# Reading a nanobody interface on a peptidyl-prolyl isomerase

The surface this nanobody covers has three parts: a strand near the N-terminus, a neighboring helix and a loop carrying a phenylalanine. They belong to the target, a peptidyl-prolyl cis-trans isomerase. All structures and binding outcomes here are computed, and none has been measured at the bench.

Target sequence: MEITQTTIEVIKPGDGVNFPSAGDIVTLHYIGTLTDGKVFDSTRDRNSPLTMRIGVGQVIIGLDNAILLMSLGARCRLEIPAHDAYGSRGAGTAIPPNAALIYDVELLGIKQ

Starting nanobody: QVQLVESGGGSVQAGGSLRLSCAASGSISSIYVMAWFRQAPGKGREGVAVIGGAVILGDAVKGRFTISQDNAKNTLYLQMNSLKPEDTAMYYCAARDRPGGRGRFLSSDIYDYWGQGTQVTVSS

Folding the sequences together gives this model.
């Protein structure tokens, strides 16, 4: 799989009206996998949504950029190249250097 | 205000490639997302590809078309490969100058600025 730019594929459309702005607090469910399908993190496995501030660098650039283009209730598959993720350094033992990442992300809430 | 001018359209046989360009001028620092739309005769405008911090591709063009911008973000490109006769349409460049909004990014009604279009014709 050749991933050169962060792309968004809509699995479930959102409301088409309520989009987060940078600095908003969002509530997400996600499953993150490597391109070979290995799961490196999943809020769904632990039944615990992530609440975080979007668009301000609290997450990898690919997530920051993509979630700003999702409306409330959307579920999307994101393909994120390494340069929009953890780059040549990787992250711990779970994410090797130069890894592209696949996220299944659902936007559950926006607090503006 | 933002002005958009498309170029690069033309005629090509099925299986061929074309690269469309959209030159943006004016208040371009305010642009939030840019997009390509297309309109075949007798049909509405169909969202083809959107670029902001990330890319959204229409289902009909996934795997065949690529959207990109230059570093200055004043020229938008659409690389169209493996063209089919059903890709025949007038192609429009569009831009939106604010975040969020009503509708979806592949929907024409949220875009404020439009070019006049460039024709793409794909023959069998």
């Amino acid at each position: 799989m050749e991933i050169t730019q962060t792309t968004i594929e809509v699995i479930k459309p959102g409301d088409g009206v309520n989009f987060p702005s940078a600095g908003d607090i969002v509530t997400l469910h996600y499953i993150g996998t490597l391109t070979d399908g290995k799961v490196f993190d999943s809020t769904r496995d632990r039944n615990s949504p992530l609440t975080m501030r979007i668009g301000v660098g609290q997450v990898i650039i690919g997530l920051d950029n993509a979630i700003l283009l999702m409306s409330l209730g959307a579920r999307c598959r994101l393909e994120i190249p390494a340069h929009d993720a953890y780059g040549s350094r990787g992250a711990g033992t779970a994410i090797p250097p130069n890894a592209a990442l696949i996220y299944d992300v659902e936007l559950l809430g926006i607090k503006q | 205000q933002v002005q958009l001018v498309e170029s690069g359209g033309g005629s090509v046989q099925a299986g061929g490639s074309l690269r469309l360009s959209c030159a943006a001028s004016g208040s371009i620092s305010s642009i939030y997302v840019m997009a390509w739309f297309r309109q075949a005769p007798g049909k509405g405008r169909e969202g083809v590809a959107v670029i902001g911090g990330a890319v959204i591709l229409g289902d009909a063009v996934k795997g065949r078309f690529t959207i990109s911008q230059d570093n200055a973000k004043n020229t938008l490109y659409l690389q169209m490969n493996s063209l089919k006769p059903e890709d025949t349409a007038m192609y429009y460049c569009a831009a939106r100058d604010r975040p969020g909004g009503r509708g979806r990014f592949l929907s024409s009604d949220i875009y404020d600025y439009w070019g006049q279009g460039t024709q793409v014709t794909v023959s069998s």

Numbering runs sequentially along each chain, without an antibody scheme. Each candidate is compared with its parent, the best design so far.

At the start, binder V55 pairs its backbone with target T6 and I8, while binder A54 and I56 rest against that strand. The binder's G53 backbone hydrogen-bonds to target N65 in the helix. Binder Y32 and F105 both meet target L69, and F105 also reaches the target loop at F19.

## The CDR loops and their footing

Per the model, G101->R probably enhances recognition of the target by a wide margin. The CDR3 glycine only grazes target G16, V17 and F19, and the arginine has no lasting contact, so the contacts don't explain the gain. R101 is carried forward.

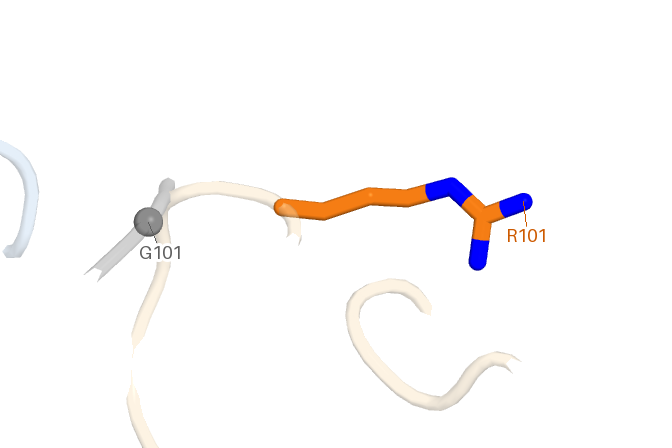
G101->R, with the old binder overlaid on the new pose and no target residue near enough to draw; close-ups show old side chains in gray, new ones in orange and target residues in blue. Only one of the repeated predictions is pictured each time, with dashes for its possible hydrogen bonds; the text follows the consensus of the predictions, so the two can differ.

According to the prediction, I51->Y, G53->E and V55->W make the binder much worse at holding the target. The parent uses G53 to bond to target N65 and V55 to pair with the strand, while I51 skims target Q5. The candidate cannot be placed reliably. Three larger side chains may crowd CDR2, but none can be singled out.

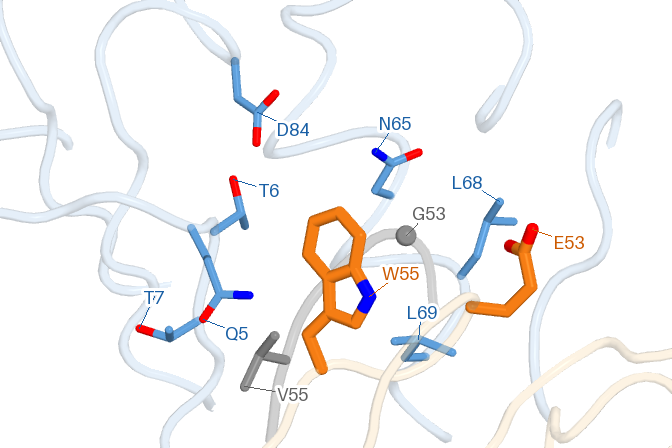
V55->W and G53->E overlaid on the parent's pose, near target Q5, T6, T7 and N65.

If G103->S and F105->I are introduced, the predicted verdict is severe impairment. In the parent, G103 makes a backbone hydrogen bond with target G16, and the F105 ring spans target F19 and L69. No dependable pose emerges afterward. Losing either glycine's flexibility or the broad aromatic face could be responsible.

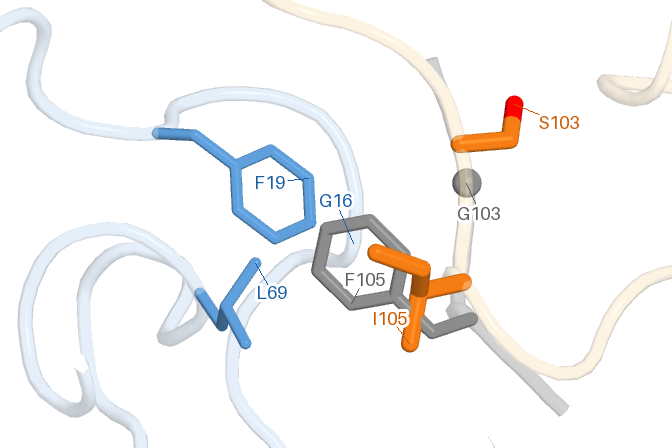
G103->S and F105->I with target G16, F19 and L69.

Applied to the parent, P99->G with R102->K favors predicted binding. Binder position 99 has no stable contact either way, and where R102 lies against target V17, lysine only brushes G16, V17 and F19. These lighter contacts don't account for the gain, though CDR3 may settle more easily. Both changes are kept.

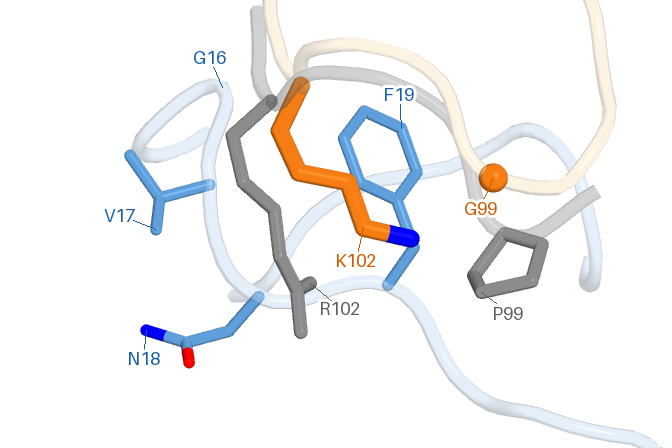
R102->K and P99->G with target G16, V17, N18 and F19.

The model suggests that I56->T, G103->S and F105->N greatly impair recognition. Polar side chains replace the hydrophobic ones covering target I8, F19 and L69, and the glycine bonded to target G16 goes too. The candidate has no trustworthy pose, plausibly because two parts of the interface are disturbed at once.

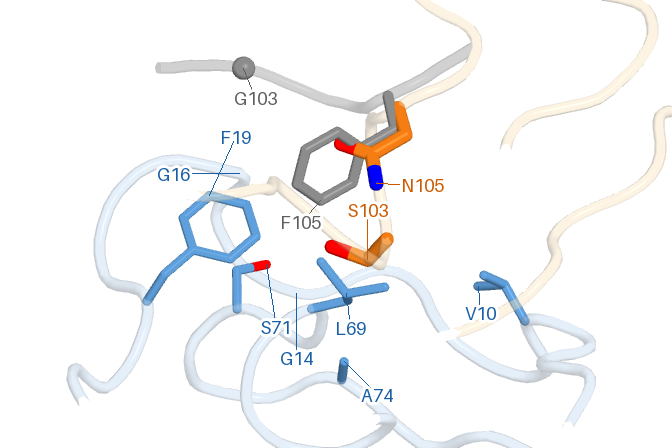
G103->S and F105->N overlaid on the parent's pose, near target G16, F19 and L69.

V55->G is predicted to make the binder far worse at holding the target. Valine lies against target Q5 and T7 while its backbone bonds to T6 and I8. With glycine, the model finds no convincing arrangement. Glycine could make the same backbone bonds, so valine's packing and preference for an extended conformation probably support the pairing.

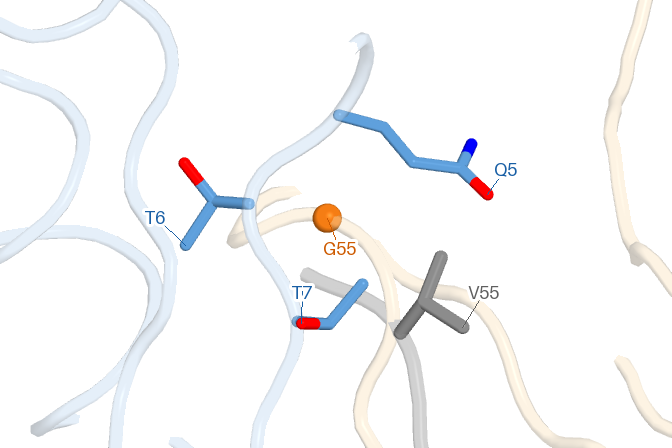
V55->G overlaid on the parent's pose, beside target Q5, T6 and T7.

## Around the helix and the neighboring loop

With Y32->E, V33->Y and I56->G, the computed verdict is a large impairment. The parent's Y32 bonds to the backbone of target L68 and leans on L69, whereas glutamate does neither. Binder G56 hardly reaches target I8, and binder F105 leaves target F19. New contacts, including binder Y33 against target L69, do not compensate.

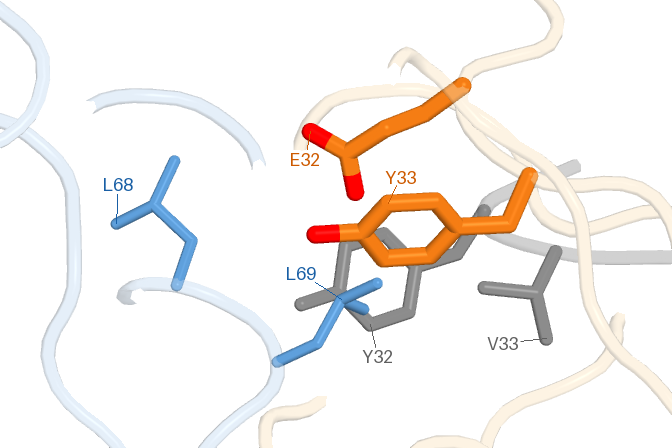
Y32->E and V33->Y beside target L68 and L69.

Made together, G52->N and K102->G strongly disfavor modelled binding. Binder N52 reaches target L69, where glycine had no steady contact, but binder Y32 loses its packing there and binder G53 loses its bond to target N65. G102 only skims the target loop. Neither change is isolated, so the cause stays open.

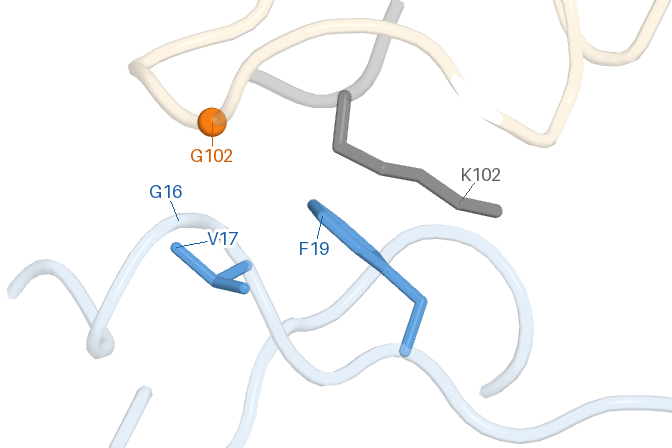
K102->G with target G16, V17 and F19.

Per the model, Y32->F, G53->L and F105->M probably impair recognition severely. Binder F32 still meets target L69 but lacks the hydroxyl to bond with L68. Binder L53 touches target N65 without the former hydrogen bond, and binder M105 keeps target F19 but gives up L69. The binder's I67 also loses its backbone bond to target Q5, so several losses may add up.

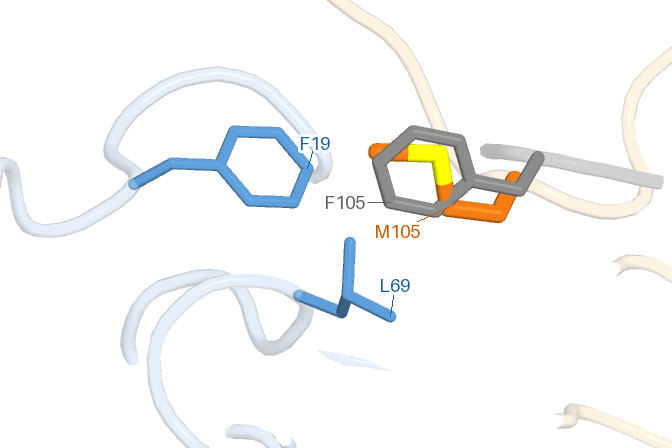
F105->M with target F19 and L69.

According to the prediction, K102->L makes the binder worse at holding the target. Leucine settles against target F19, which lysine only brushes. Elsewhere, however, binder V55 loses its packing against target Q5 and T7, and binder I67 loses its bond to Q5. The closer loop contact seems to come at the strand's expense.

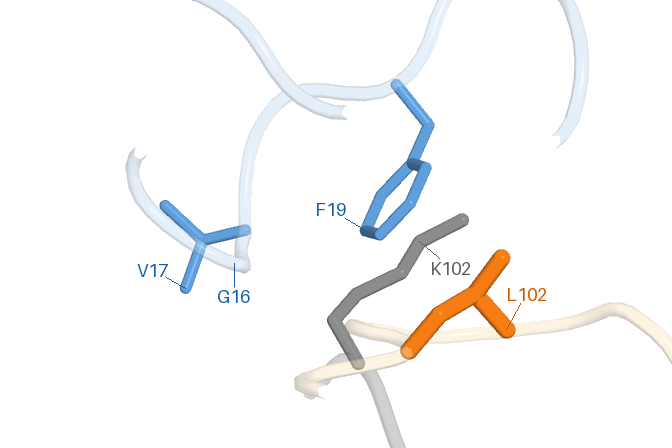
K102->L with target G16, V17 and F19.

If G52->N, I56->L and F105->Y go in, the predicted verdict is improvement. Binder N52 now bonds to the backbone of target N65 and rests against N65 and L69. Binder L56 still covers target I8, and binder Y105 still spans target F19 and L69. Binder K102 gains a hydrogen bond to target S21, and binder R104 meets target G16. In exchange, binder G53 and Y32 lose their hydrogen bonds, and Y32 leaves target L69.

The same asparagine fared poorly alongside K102->G, so its value may depend on the accompanying residues. All three changes enter the parent, with no separate credit for any.

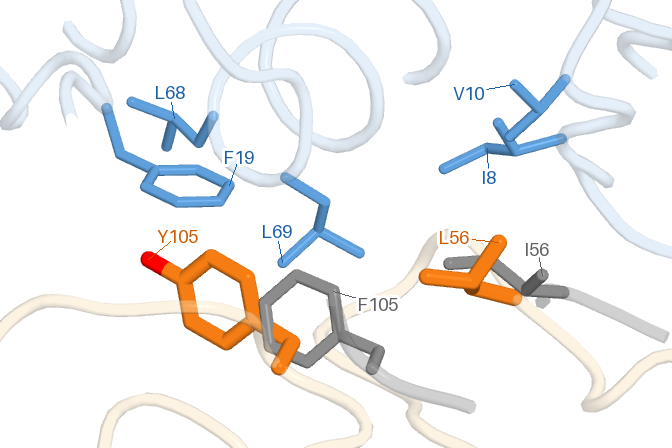
F105->Y and I56->L with target I8, V10, F19, L68 and L69.

Applied to this parent, Y32->S, N52->T and Y105->I heavily disfavor predicted binding. The replaced residues cover target L68, N65, L69 and F19, and without them the model cannot settle on a pose. Removing two rings and an amide probably strips away too much of the helix-facing surface.

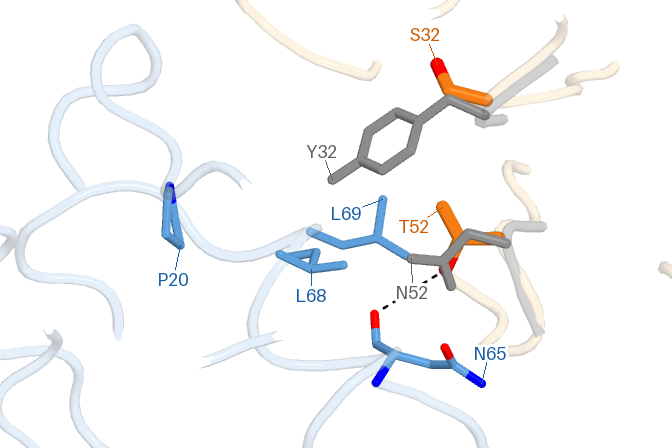
N52->T and Y32->S with target P20, N65, L68 and L69.

The model indicates that A54->L, L56->Y and R104->H probably impair recognition greatly. The parent's A54 nestles among target T6, I8, N65 and A66, while its L56 and R104 meet target I8 and G16, respectively. No reliable placement results. Leucine may be too bulky between strand and helix, though the other changes could also contribute.

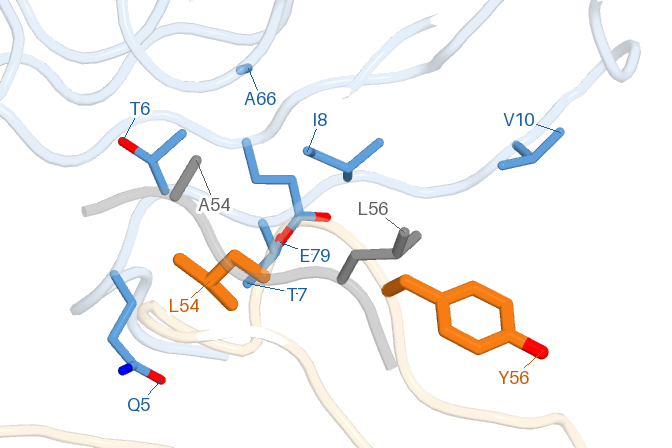
A54->L and L56->Y overlaid on the parent's pose, near target T6, I8, V10 and A66.

N52->Q leaves the binder worse at holding the target, according to the prediction. Asparagine bonds to the backbone of target N65, whereas glutamine only grazes N65 and L69. Both carry an amide, so the extra methylene probably puts it out of position.

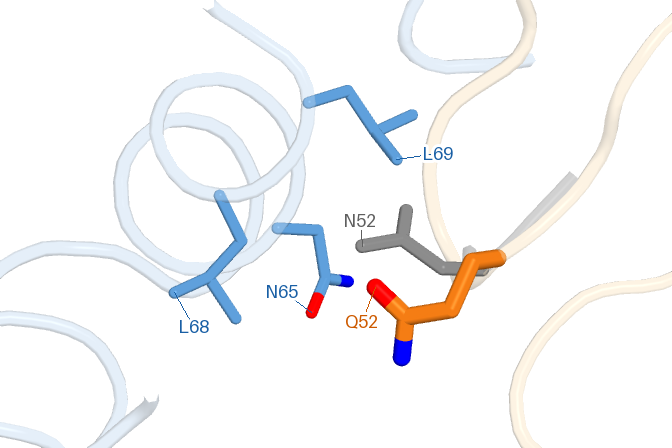
N52->Q beside target N65, L68 and L69.

For V50->I with N52->D, the computed verdict is major impairment. Binder I50 makes fuller contact with target L69, and binder D52 keeps that contact but loses the bond to target N65. Aspartate's side chain cannot donate to a backbone carbonyl and puts charge beside a leucine, which may explain the loss, though I50 could share the blame. A restored bond from binder G53 to target N65 and a salt bridge from binder K62 to target E9 do not rescue it.

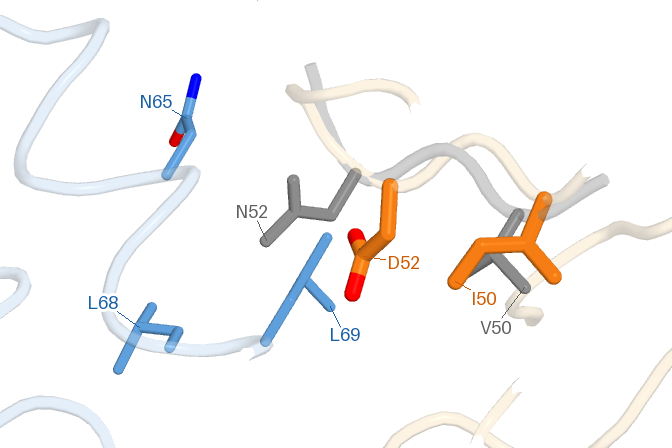
N52->D and V50->I beside target N65, L68 and L69.

## CDR3 against the target loop

On its own, R104->T disfavors modelled binding. Arginine lies against target G16, while threonine makes a backbone-to-backbone hydrogen bond with it. The contacts don't clearly explain the loss, but an added hydrogen bond need not pay off, since both partners must first give up water.

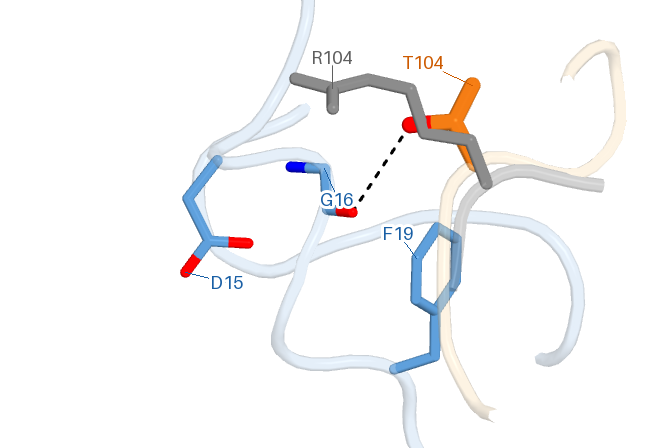
R104->T with target D15, G16 and F19.

Per the model, Y105->R probably impairs recognition. Tyrosine bridges target F19 and L69, whereas arginine merely skims G16 and V17, and the binder shifts. Binder V33 and V50 move against target L69, but the hydrogen bonds to target Q5 and S21 disappear. A flexible, charged side chain seems a poor substitute for a ring on this hydrophobic patch.

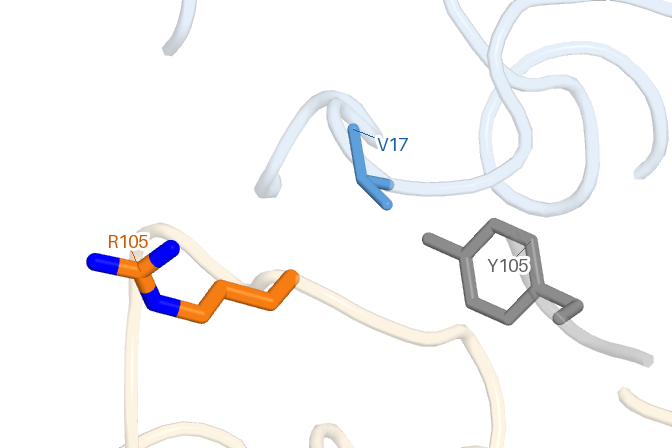
Y105->R near target V17, with the old binder overlaid on the new pose.

## CDR2 along the target strand

According to the prediction, V55->I makes the binder about as good as before at holding the target. Isoleucine keeps the backbone bonds to target T6 and I8 and the contact with Q5, and adds T7. Both side chains are beta-branched, which probably suits the pairing. The parent keeps its valine.

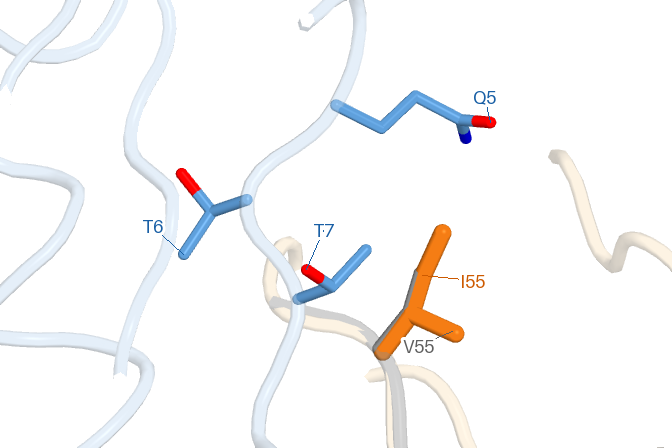
V55->I beside target Q5, T6 and T7.

## The interface as a whole

The best design carries G52->N, I56->L, P99->G, G101->R, R102->K and F105->Y. It is predicted to bind far better than the start, with a confidently modelled interface.

Final nanobody: QVQLVESGGGSVQAGGSLRLSCAASGSISSIYVMAWFRQAPGKGREGVAVINGAVLLGDAVKGRFTISQDNAKNTLYLQMNSLKPEDTAMYYCAARDRGGRKGRYLSSDIYDYWGQGTQVTVSS

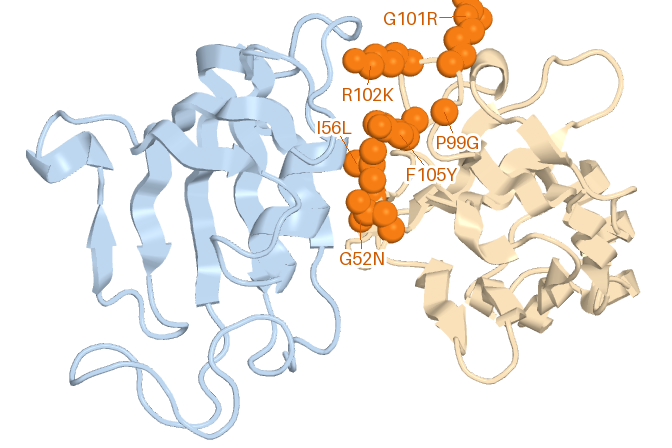
The final complex, with the target in pale blue, the binder in pale orange and side chains that differ from the start as orange spheres.

The predictions favor a CDR2 that pairs with the target strand, using valine or isoleucine at binder position 55, a small residue at 54 and an aliphatic one at 56 over target I8. In the final setting, they prefer asparagine at binder position 52 for the backbone of target N65, and an aromatic ring at 105 across target F19 and L69. In CDR3 they also favor R101, K102 and R104, although the contacts don't show that charge is the reason. The preferences at 54 and 56 are less certain because they rest on combined changes.

The single changes to avoid in the binder are glycine at 55, glutamine at 52, leucine at 102, threonine at 104 and arginine at 105. Combined changes also argue against much larger side chains at 53 to 55, aspartate at 52, and replacing Y32 or G103.